Mutating a nanobody against a PqqD family protein

The target is a PqqD family protein from Actinomycetota.

Target sequence: MDDHTPDALPEPSPDVVWRRLNDEVVLVHLPTNRIFSLNVTGARLWELLSEEGSRAAIETRIGSEFGVAAGEVTAAVDALVSELLRERLVRARSSP

Starting nanobody, numbered sequentially rather than by an antibody scheme: EVQLVESGGGLVQPGGSLRLSCAASGFTLTKYVMSWVRQAPGKGLEWVSYIIGIFGFINYADSVKGRFTISRDNSKNTLYLQMNSLRAEDTASYYCARSREIDDDDIVWGQGTLVTVSS

Predicted complex (target, then binder):
């Protein structure tokens, strides 16, 4: 914990195209043609994953923007990111 | 008590529509993965769709993509499945399920609602 390098969340995969639709986001994984969506809160997370790598910064922004307690944000982000990785919609950032 | 109660099933002709509801009690929908799972007569379980947590990540089985829509109304703590362009292959008992994550061993199931698609 104390000796951990800054945590980074994964980044959107280059194999994914996406479009905003009615405040939500639709994702398409091109290699499999599978289609997914995220609501307004998830759309914001997706944008932040594209712009910033820092877990702490992203979680702080989500918590403040949507009024969610810090512990609940972390759990929610972990659950979503795990599934995004499983579906290959995001990829681990390159290690230094 | 954690409970899930499905409703809205029935008999419908091919090409028709039905809307299933899953009334949840004892927990908040947005803290969990919520799923629709179906079982055709004499077959195993087939997941249909899920929606994850506060971010509303949604996925569908290929067999229902474009025809079914999962949604939830957080003020009523209710999960929905809008089923359009129904086919005979969609005949099944439909179950609402709660889990903490995909592939979780700790799943809460509803009792199911029967959908029959027949000409």
């Amino acid at each position: 914990m104390d000796d951990h390098t800054p945590d980074a969340l994964p980044e959107p995969s280059p194999d994914v195209v996406w479009r905003r639709l009615n405040d939500e986001v639709v994702l398409v994984h091109l290699p499999t043609n599978r289609i997914f969506s995220l609501n307004v809160t998830g759309a914001r997370l997706w944008e932040l994953l594209s712009e910033e790598g820092s877990r702490a910064a992203i979680e702080t922004r989500i918590g403040s923007e949507f009024g969610v307690a810090a512990g609940e944000v972390t759990a929610a982000v972990d659950a979503l990111v795990s599934e995004l990785l499983r579906e290959r919609l995001v990829r681990a950032r390159s290690s230094p | 008590e954690v409970q899930l109660v499905e409703s809205g099933g029935g008999l419908v002709q091919p090409g028709g529509s039905l809307r299933l509801s899953c009334a949840a009690s004892g927990f908040t929908l947005t803290k969990y993965v919520m799923s629709w799972v179906r079982q055709a007569p004499g077959k195993g379980l087939e997941w249909v769709s899920y929606i994850i947590g506060i971010f509303g990540f949604i996925n569908y089985a290929d067999s229902v993509k474009g025809r079914f829509t999962i949604s939830r109304d957080n003020s009523k703590n209710t999960l929905y499945l809008q089923m359009n362009s129904l086919r005979a292959e969609d005949t099944a008992s439909y179950y609402c399920a709660r889990s903490r994550e995909i592939d979780d061993d700790d799943i809460v199931w509803g009792q199911g609602t029967l959908v029959t698609v027949s000409s």

All structures and binding outcomes here are in silico predictions, reflecting a model's view of the interface rather than any measurement.

Step 1 mutates the binder from F to V at position 57 and I to H at 102. The predicted effect is strongly negative. F57, in CDR2, lies against target F36, L38, L80, E83, L84 and L89, while I102, in CDR3, only grazes target E83 and R86. The variant cannot be placed reliably, perhaps because valine is too short to cover that mostly hydrophobic patch. The starting design remains the parent sequence.

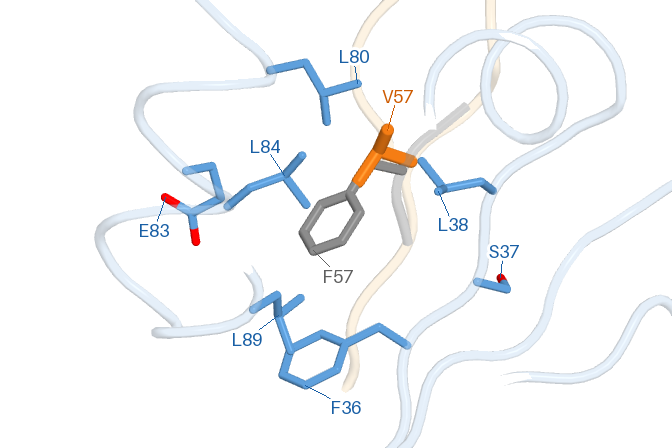
F to V at 57, overlaid on the parent's pose near target F36, L38 and L80, with the old side chain gray, the new one orange and target residues blue. The close-ups each come from a single predicted structure, whose polar contacts are dashed; the text goes by what most predictions agree on, which may be fewer bonds.

Step 2 changes I to N at position 58 and N to W at 59, and comes out behind in the prediction. Position 58 keeps its backbone hydrogen bond with target S37. W59 rests on target R34 and F36 but lacks asparagine's hydrogen bonds to target R34 and E87, and binder Y50 loses its packing against target E83. The added bulk may be a poor trade for those bonds. Neither mutation is kept.

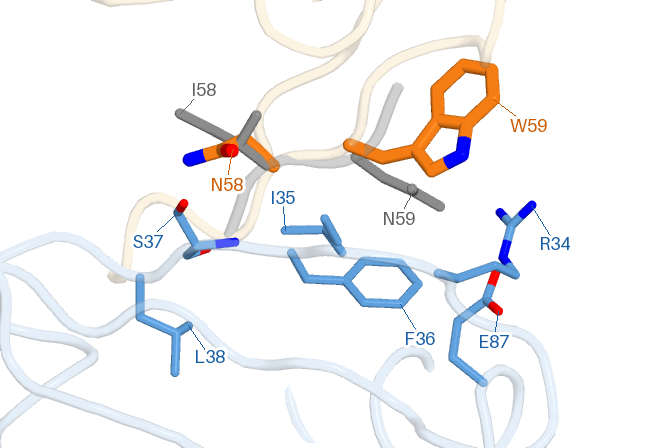
N to W at 59 and I to N at 58, with target R34, F36, S37 and E87.

Step 3, G to A at position 56 with N to P at 59, gives a much poorer predicted binder and is dropped. G56 sits at the fringe of target S37, L38 and N39, between binder residues that hydrogen-bond to the target's backbone. No dependable complex emerges. Losing glycine's flexibility or adding a rigid proline could distort this pairing, and proline cannot supply N59's hydrogen bonds.

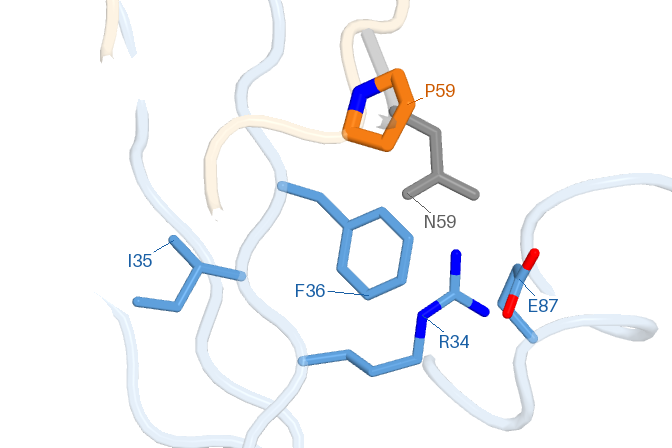
N to P at 59, with target R34, F36 and E87.

Step 4 pairs F to L at position 57 with I to D at 102. The variant falls far behind in the prediction, and the parent sequence stands. Its binding geometry is uncertain. Leucine keeps position 57 hydrophobic, though smaller, whereas aspartate brings a negative charge near target E83, so repulsion is a plausible cause.

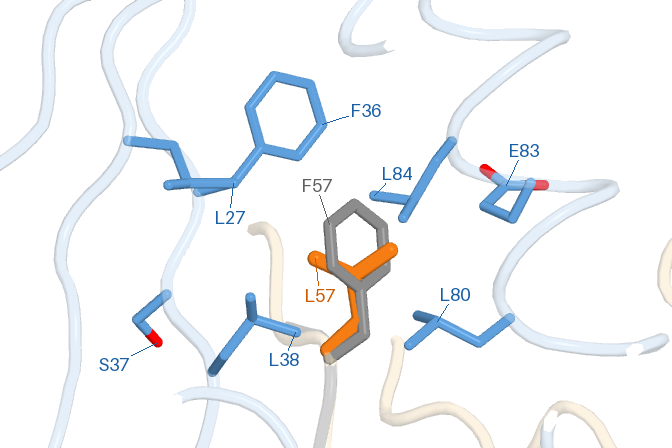
F to L at 57, with target F36, L38, L80 and L84.

Step 5 makes F to Q at position 55, G to L at 56 and I to A at 58. Together they are expected to reduce affinity sharply. In the parent sequence, F55 bonds backbone to backbone with target N39 and sets its ring among target T41, G42, L45, I62, A76, V77 and L80. Polar glutamine probably suits this greasy pocket badly, but the variant has no trustworthy pose and the causes cannot be separated. All are discarded.

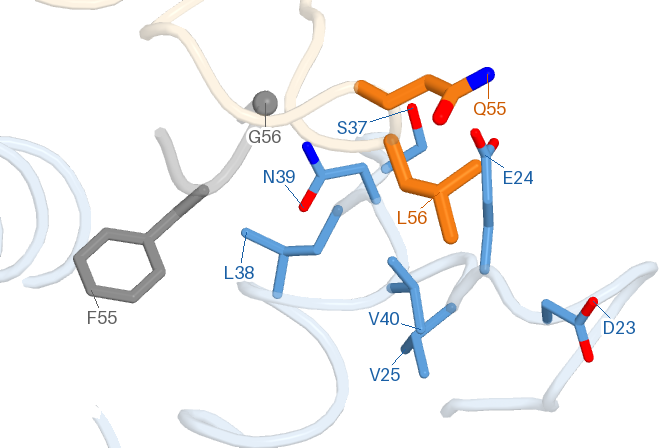
F to Q at 55 and G to L at 56, overlaid on the parent's pose near target S37, L38 and N39.

Step 6 changes K to L at position 31 and G to I at 56, with a large negative predicted effect. K31, in CDR1, only brushes target E72, and G56 also makes little contact, yet the variant finds no settled position. Glycine may permit a backbone shape or close approach that larger residues cannot. The parent sequence is unchanged.

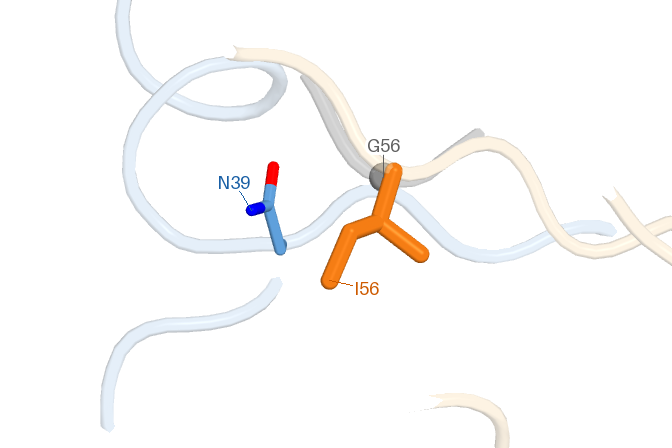
G to I at 56, beside target N39.

Step 7 combines F to L at position 57 with I to V at 102. This is a better predicted binder and becomes the parent sequence. L57 retains target F36, L38, L80, E83 and L84, giving up L89, and V102 now rests against target E83. Binder N59 loses its hydrogen bond to target R34, while binder K65 no longer sits near that like charge. Step 4 differs only at position 102, so alongside L57 the prediction strongly prefers valine to aspartate, consistent with an acidic neighbor on the target.

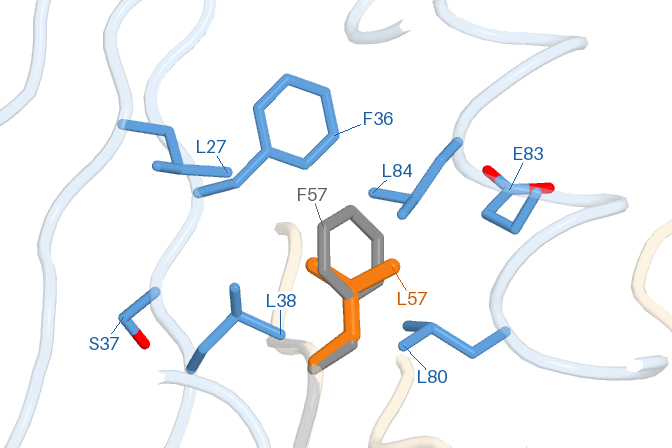
F to L at 57, among target F36, L38, L80, E83 and L84.

Step 8 introduces Y to L at position 50 and I to L at 52. The predicted effect is negative, and neither is retained. Y50 both leans on target E83 and hydrogen-bonds to it, whereas L50 makes no lasting contact. L52 adds target L80 to its contacts with A79 and E83, but binder L57 loses target L84. The missing tyrosine interactions likely outweigh the gain.

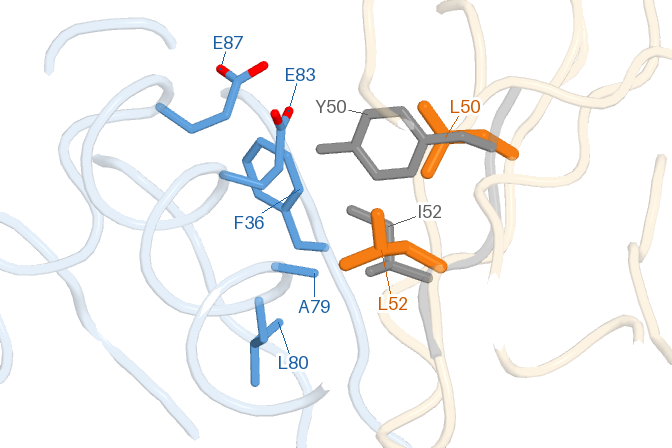
I to L at 52 and Y to L at 50, with target A79, L80 and E83.

Step 9, Y to I at position 50 and I to F at 54, comes out far behind in the prediction. F54 keeps isoleucine's contacts with target T41, V68 and A76 and its backbone hydrogen bond to target N39, adding another to T41. However, I50 does not engage target E83, and binder I52 loses target A79. These losses along the target's helix may explain the result. The pair is dropped.

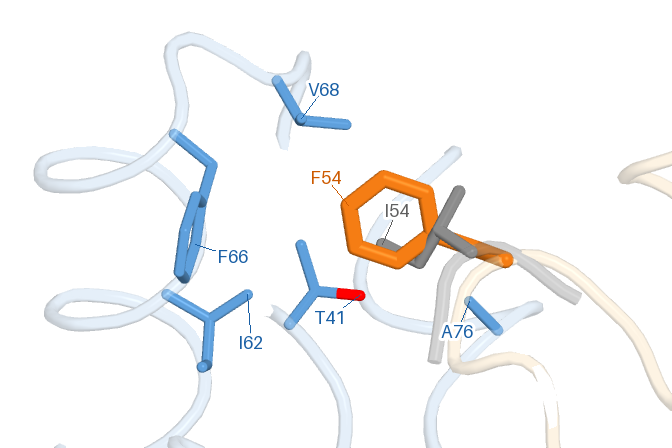
I to F at 54, with target T41, V68 and A76.

Step 10 changes K to R at position 31 and D to G at 103, which is expected to reduce affinity. Arginine touches target E72 just as lysine does. D103 has only a marginal contact with target R86, and glycine has none. Removing a negative charge near that arginine, or loosening CDR3, could be responsible. The parent sequence stays.

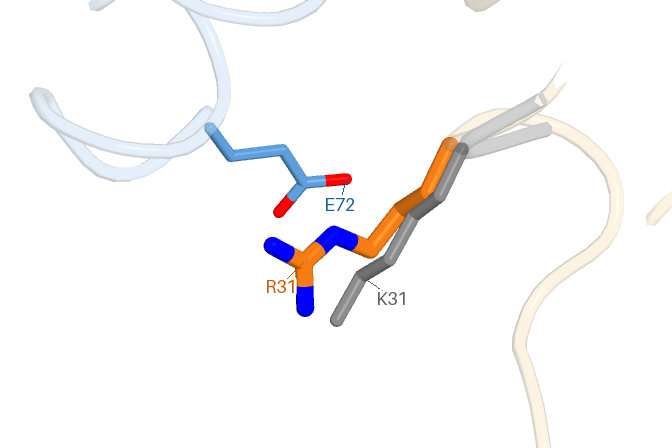
K to R at 31, beside target E72.

Step 11 makes K to S at position 31 and I to M at 52. Predicted binding is about the same, and the mutations are not carried forward. S31 lets go of target E72, while M52 covers target A79 and E83 as isoleucine does. Packing also lapses between binder Y50 and target E83, and between binder L57 and target L84. The contacts do not explain why these losses cost so little.

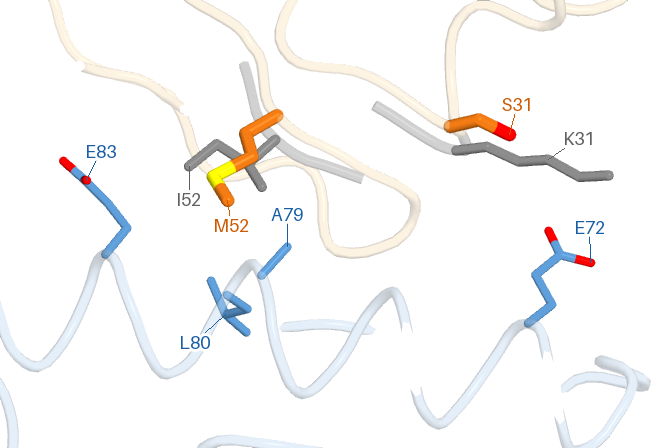
I to M at 52 and K to S at 31, with target E72, A79 and E83.

Step 12, Y to F at position 50 and D to F at 103, yields a far poorer predicted binder and is set aside. No reliable bound arrangement is found. F50 lacks the hydroxyl that can bond to target E83, and F103 removes the charge near target R86. Either loss of polar character could matter.

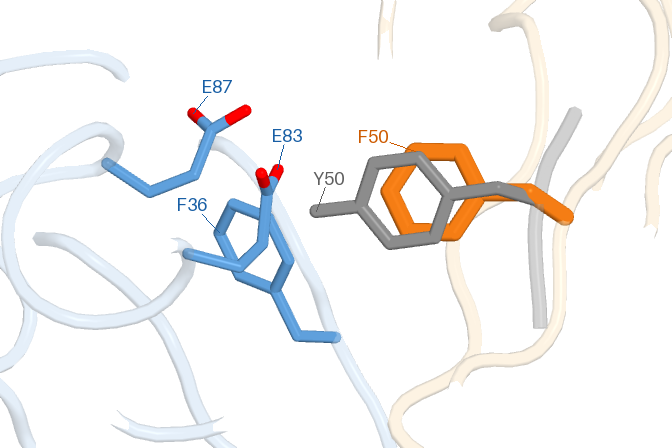
Y to F at 50, with target F36, E83 and E87.

Step 13 changes Y to V at position 50 and I to D at 58. The predicted effect is heavily negative, so both are discarded. The variant's placement is unresolved, but valine cannot reproduce tyrosine's hydrogen bond to target E83. Aspartate also favors an extended strand less than isoleucine does, which might unsettle the backbone pairing with target S37.

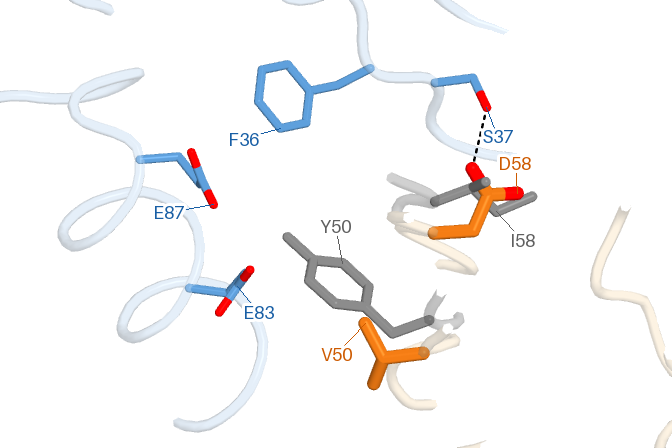
I to D at 58 and Y to V at 50, with target F36, S37 and E83.

Step 14 changes T to I at position 30 and E to Y at 101. It comes out ahead in the prediction and is the new parent sequence. Position 30 has no persistent target contact before or after. E101 skims target S82, and Y101 holds no stable contact in this model. Direct contacts therefore do not explain the gain.

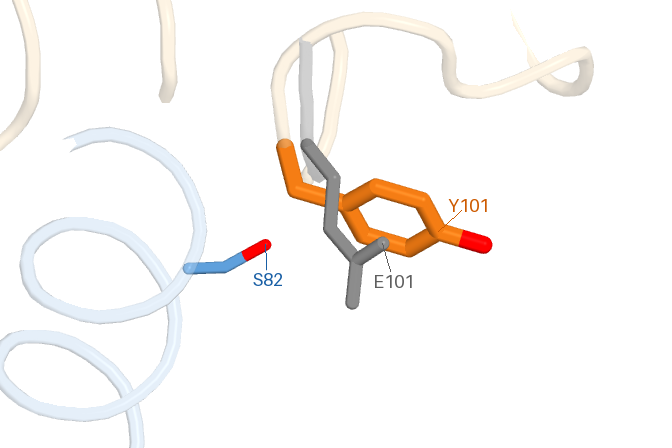
E to Y at 101, near target S82.

Step 15 makes L to V at position 29, K to S at 31 and D to E at 103. The combination is expected to enhance affinity, and all three enter the parent sequence. Position 29 stays off the interface, and S31 gives up the packing and salt bridge that K31 has with target E72 in the outgoing parent. E103 keeps the salt bridge that D103 makes there with target R86 and also lies against that residue, while binder Y101 gains target A79 and S82. Glutamate's longer reach may help seat CDR3 on the helix, though its share is not isolated.

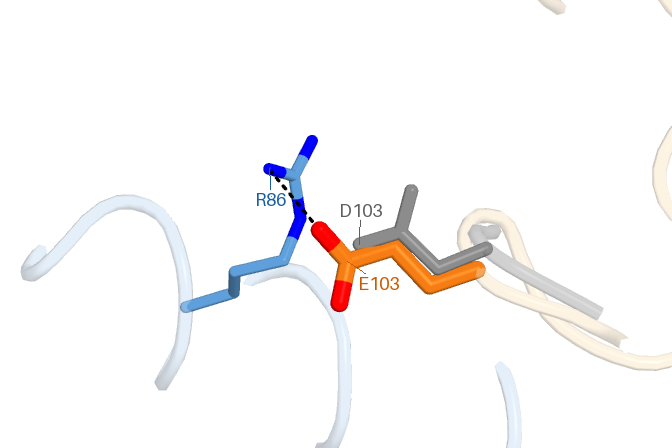
D to E at 103, beside target R86.

Step 16 pairs Y to L at position 50 with F to I at 55 and lands well behind in the prediction. The model offers no convincing complex. Leucine cannot make tyrosine's hydrogen bond to target E83, and isoleucine probably fills the pocket around target L45, V77 and L80 less fully than an aromatic ring. Neither is kept.

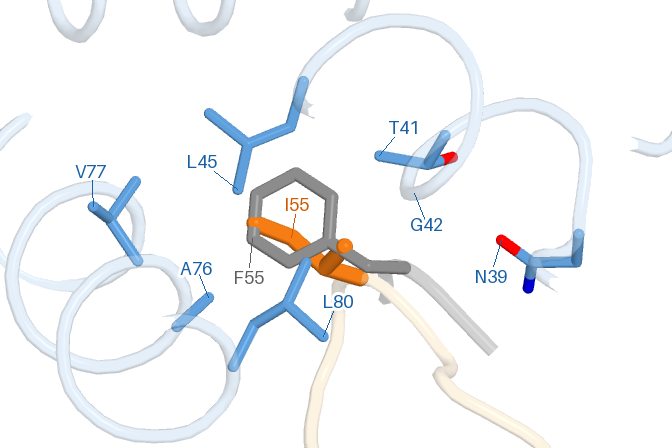
F to I at 55, with target T41, L45, V77 and L80.

Step 17 introduces L to I at position 57 and Y to I at 101. A steep drop in affinity is predicted, and the parent sequence holds. L57 covers the patch around target F36, L38 and L80, and Y101 lies along target D78, A79 and S82. The variant has no well-defined pose. Isoleucine branches next to the backbone, which may fit poorly at 57, and it lacks tyrosine's broad face at 101.

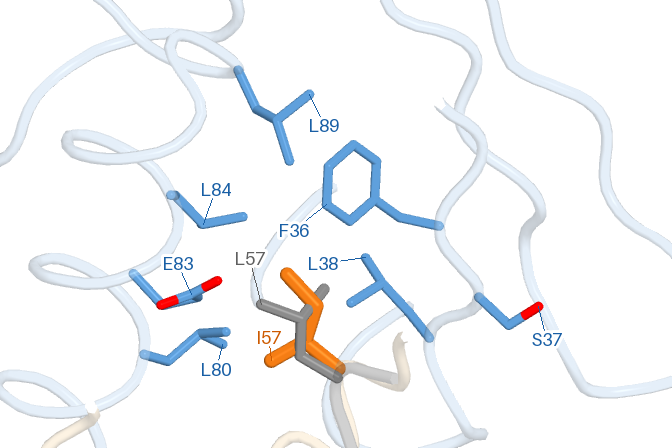
L to I at 57, with target F36, L38, L80 and L84.

Step 18, F to W at position 55 and E to D at 103, is a poorer predicted binder and is not adopted. W55 keeps the pocket contacts and adds a hydrogen bond to the backbone of target A76, and D103 retains both packing and salt bridge with target R86. Elsewhere, binder I54, L57 and Y101 lose target V68, L84 and A79, respectively. The larger ring may fit only by displacing its neighbors, although the shorter acid could contribute.

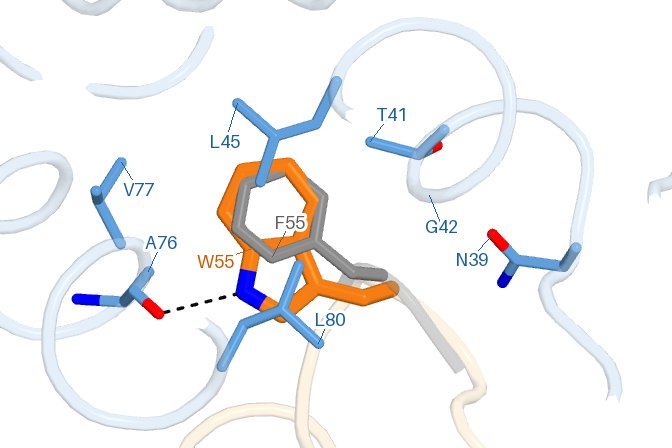
F to W at 55, with target N39, L45, A76 and L80.

Step 19 changes L to I at position 57, I to L at 58 and R to T at 100. The predicted effect is strongly negative, and none is kept. In the parent sequence, I58 pairs with the backbone of target S37 and R100 scarcely reaches target A79. The variant cannot be positioned with confidence. As in steps 1 and 17, a side chain branched next to the backbone at 57 is a suspect, though it is never tested alone.

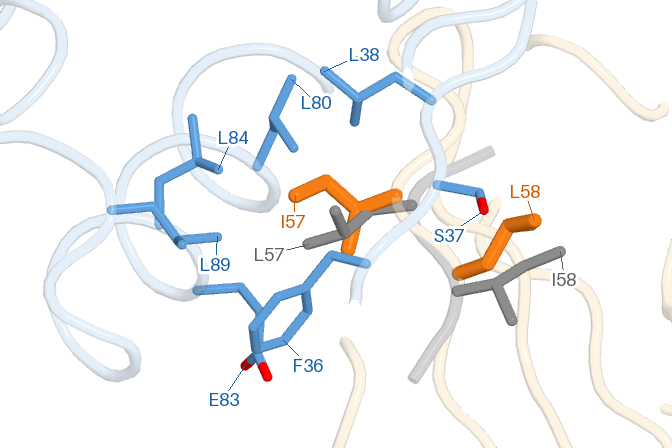
L to I at 57 and I to L at 58, with target F36, S37, L38 and L80.

The best design comes from step 15 and is a far better predicted binder than the start. It carries L to V at 29, T to I at 30, K to S at 31, F to L at 57, E to Y at 101, I to V at 102 and D to E at 103.

Final sequence: EVQLVESGGGLVQPGGSLRLSCAASGFTVISYVMSWVRQAPGKGLEWVSYIIGIFGLINYADSVKGRFTISRDNSKNTLYLQMNSLRAEDTASYYCARSRYVEDDDIVWGQGTLVTVSS

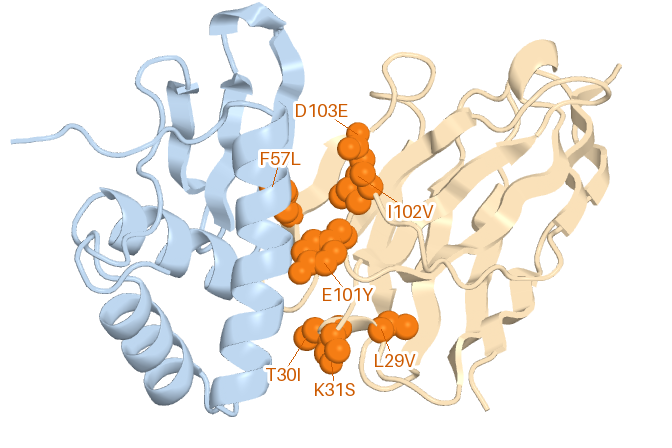
The final complex, with the target pale blue, the binder pale orange and side chains that differ from the start as orange spheres.

Against this target, the predictions favor a CDR2 that pairs its backbone with target S37 and N39 and fills the adjoining hydrophobic surface. That means phenylalanine at binder position 55, leucine or phenylalanine at 57, and nonpolar support from I52 and I54, with G56, I58 and N59 left in place. Along the target's helix, they favor binder Y50 for its hydrogen bond to target E83, a small nonpolar residue at 102, tyrosine at 101, and an acid at 103, glutamate in the best design, facing target R86. Contact between binder position 31 and target E72 appears dispensable.

The predictions disfavor variants that replace Y50, enlarge G56, put a polar, smaller or bulkier residue at 55, or place valine or isoleucine at 57. Those mutations always come with others, so each lesson is an inference. The most direct comparison argues against aspartate at binder position 102, beside target E83.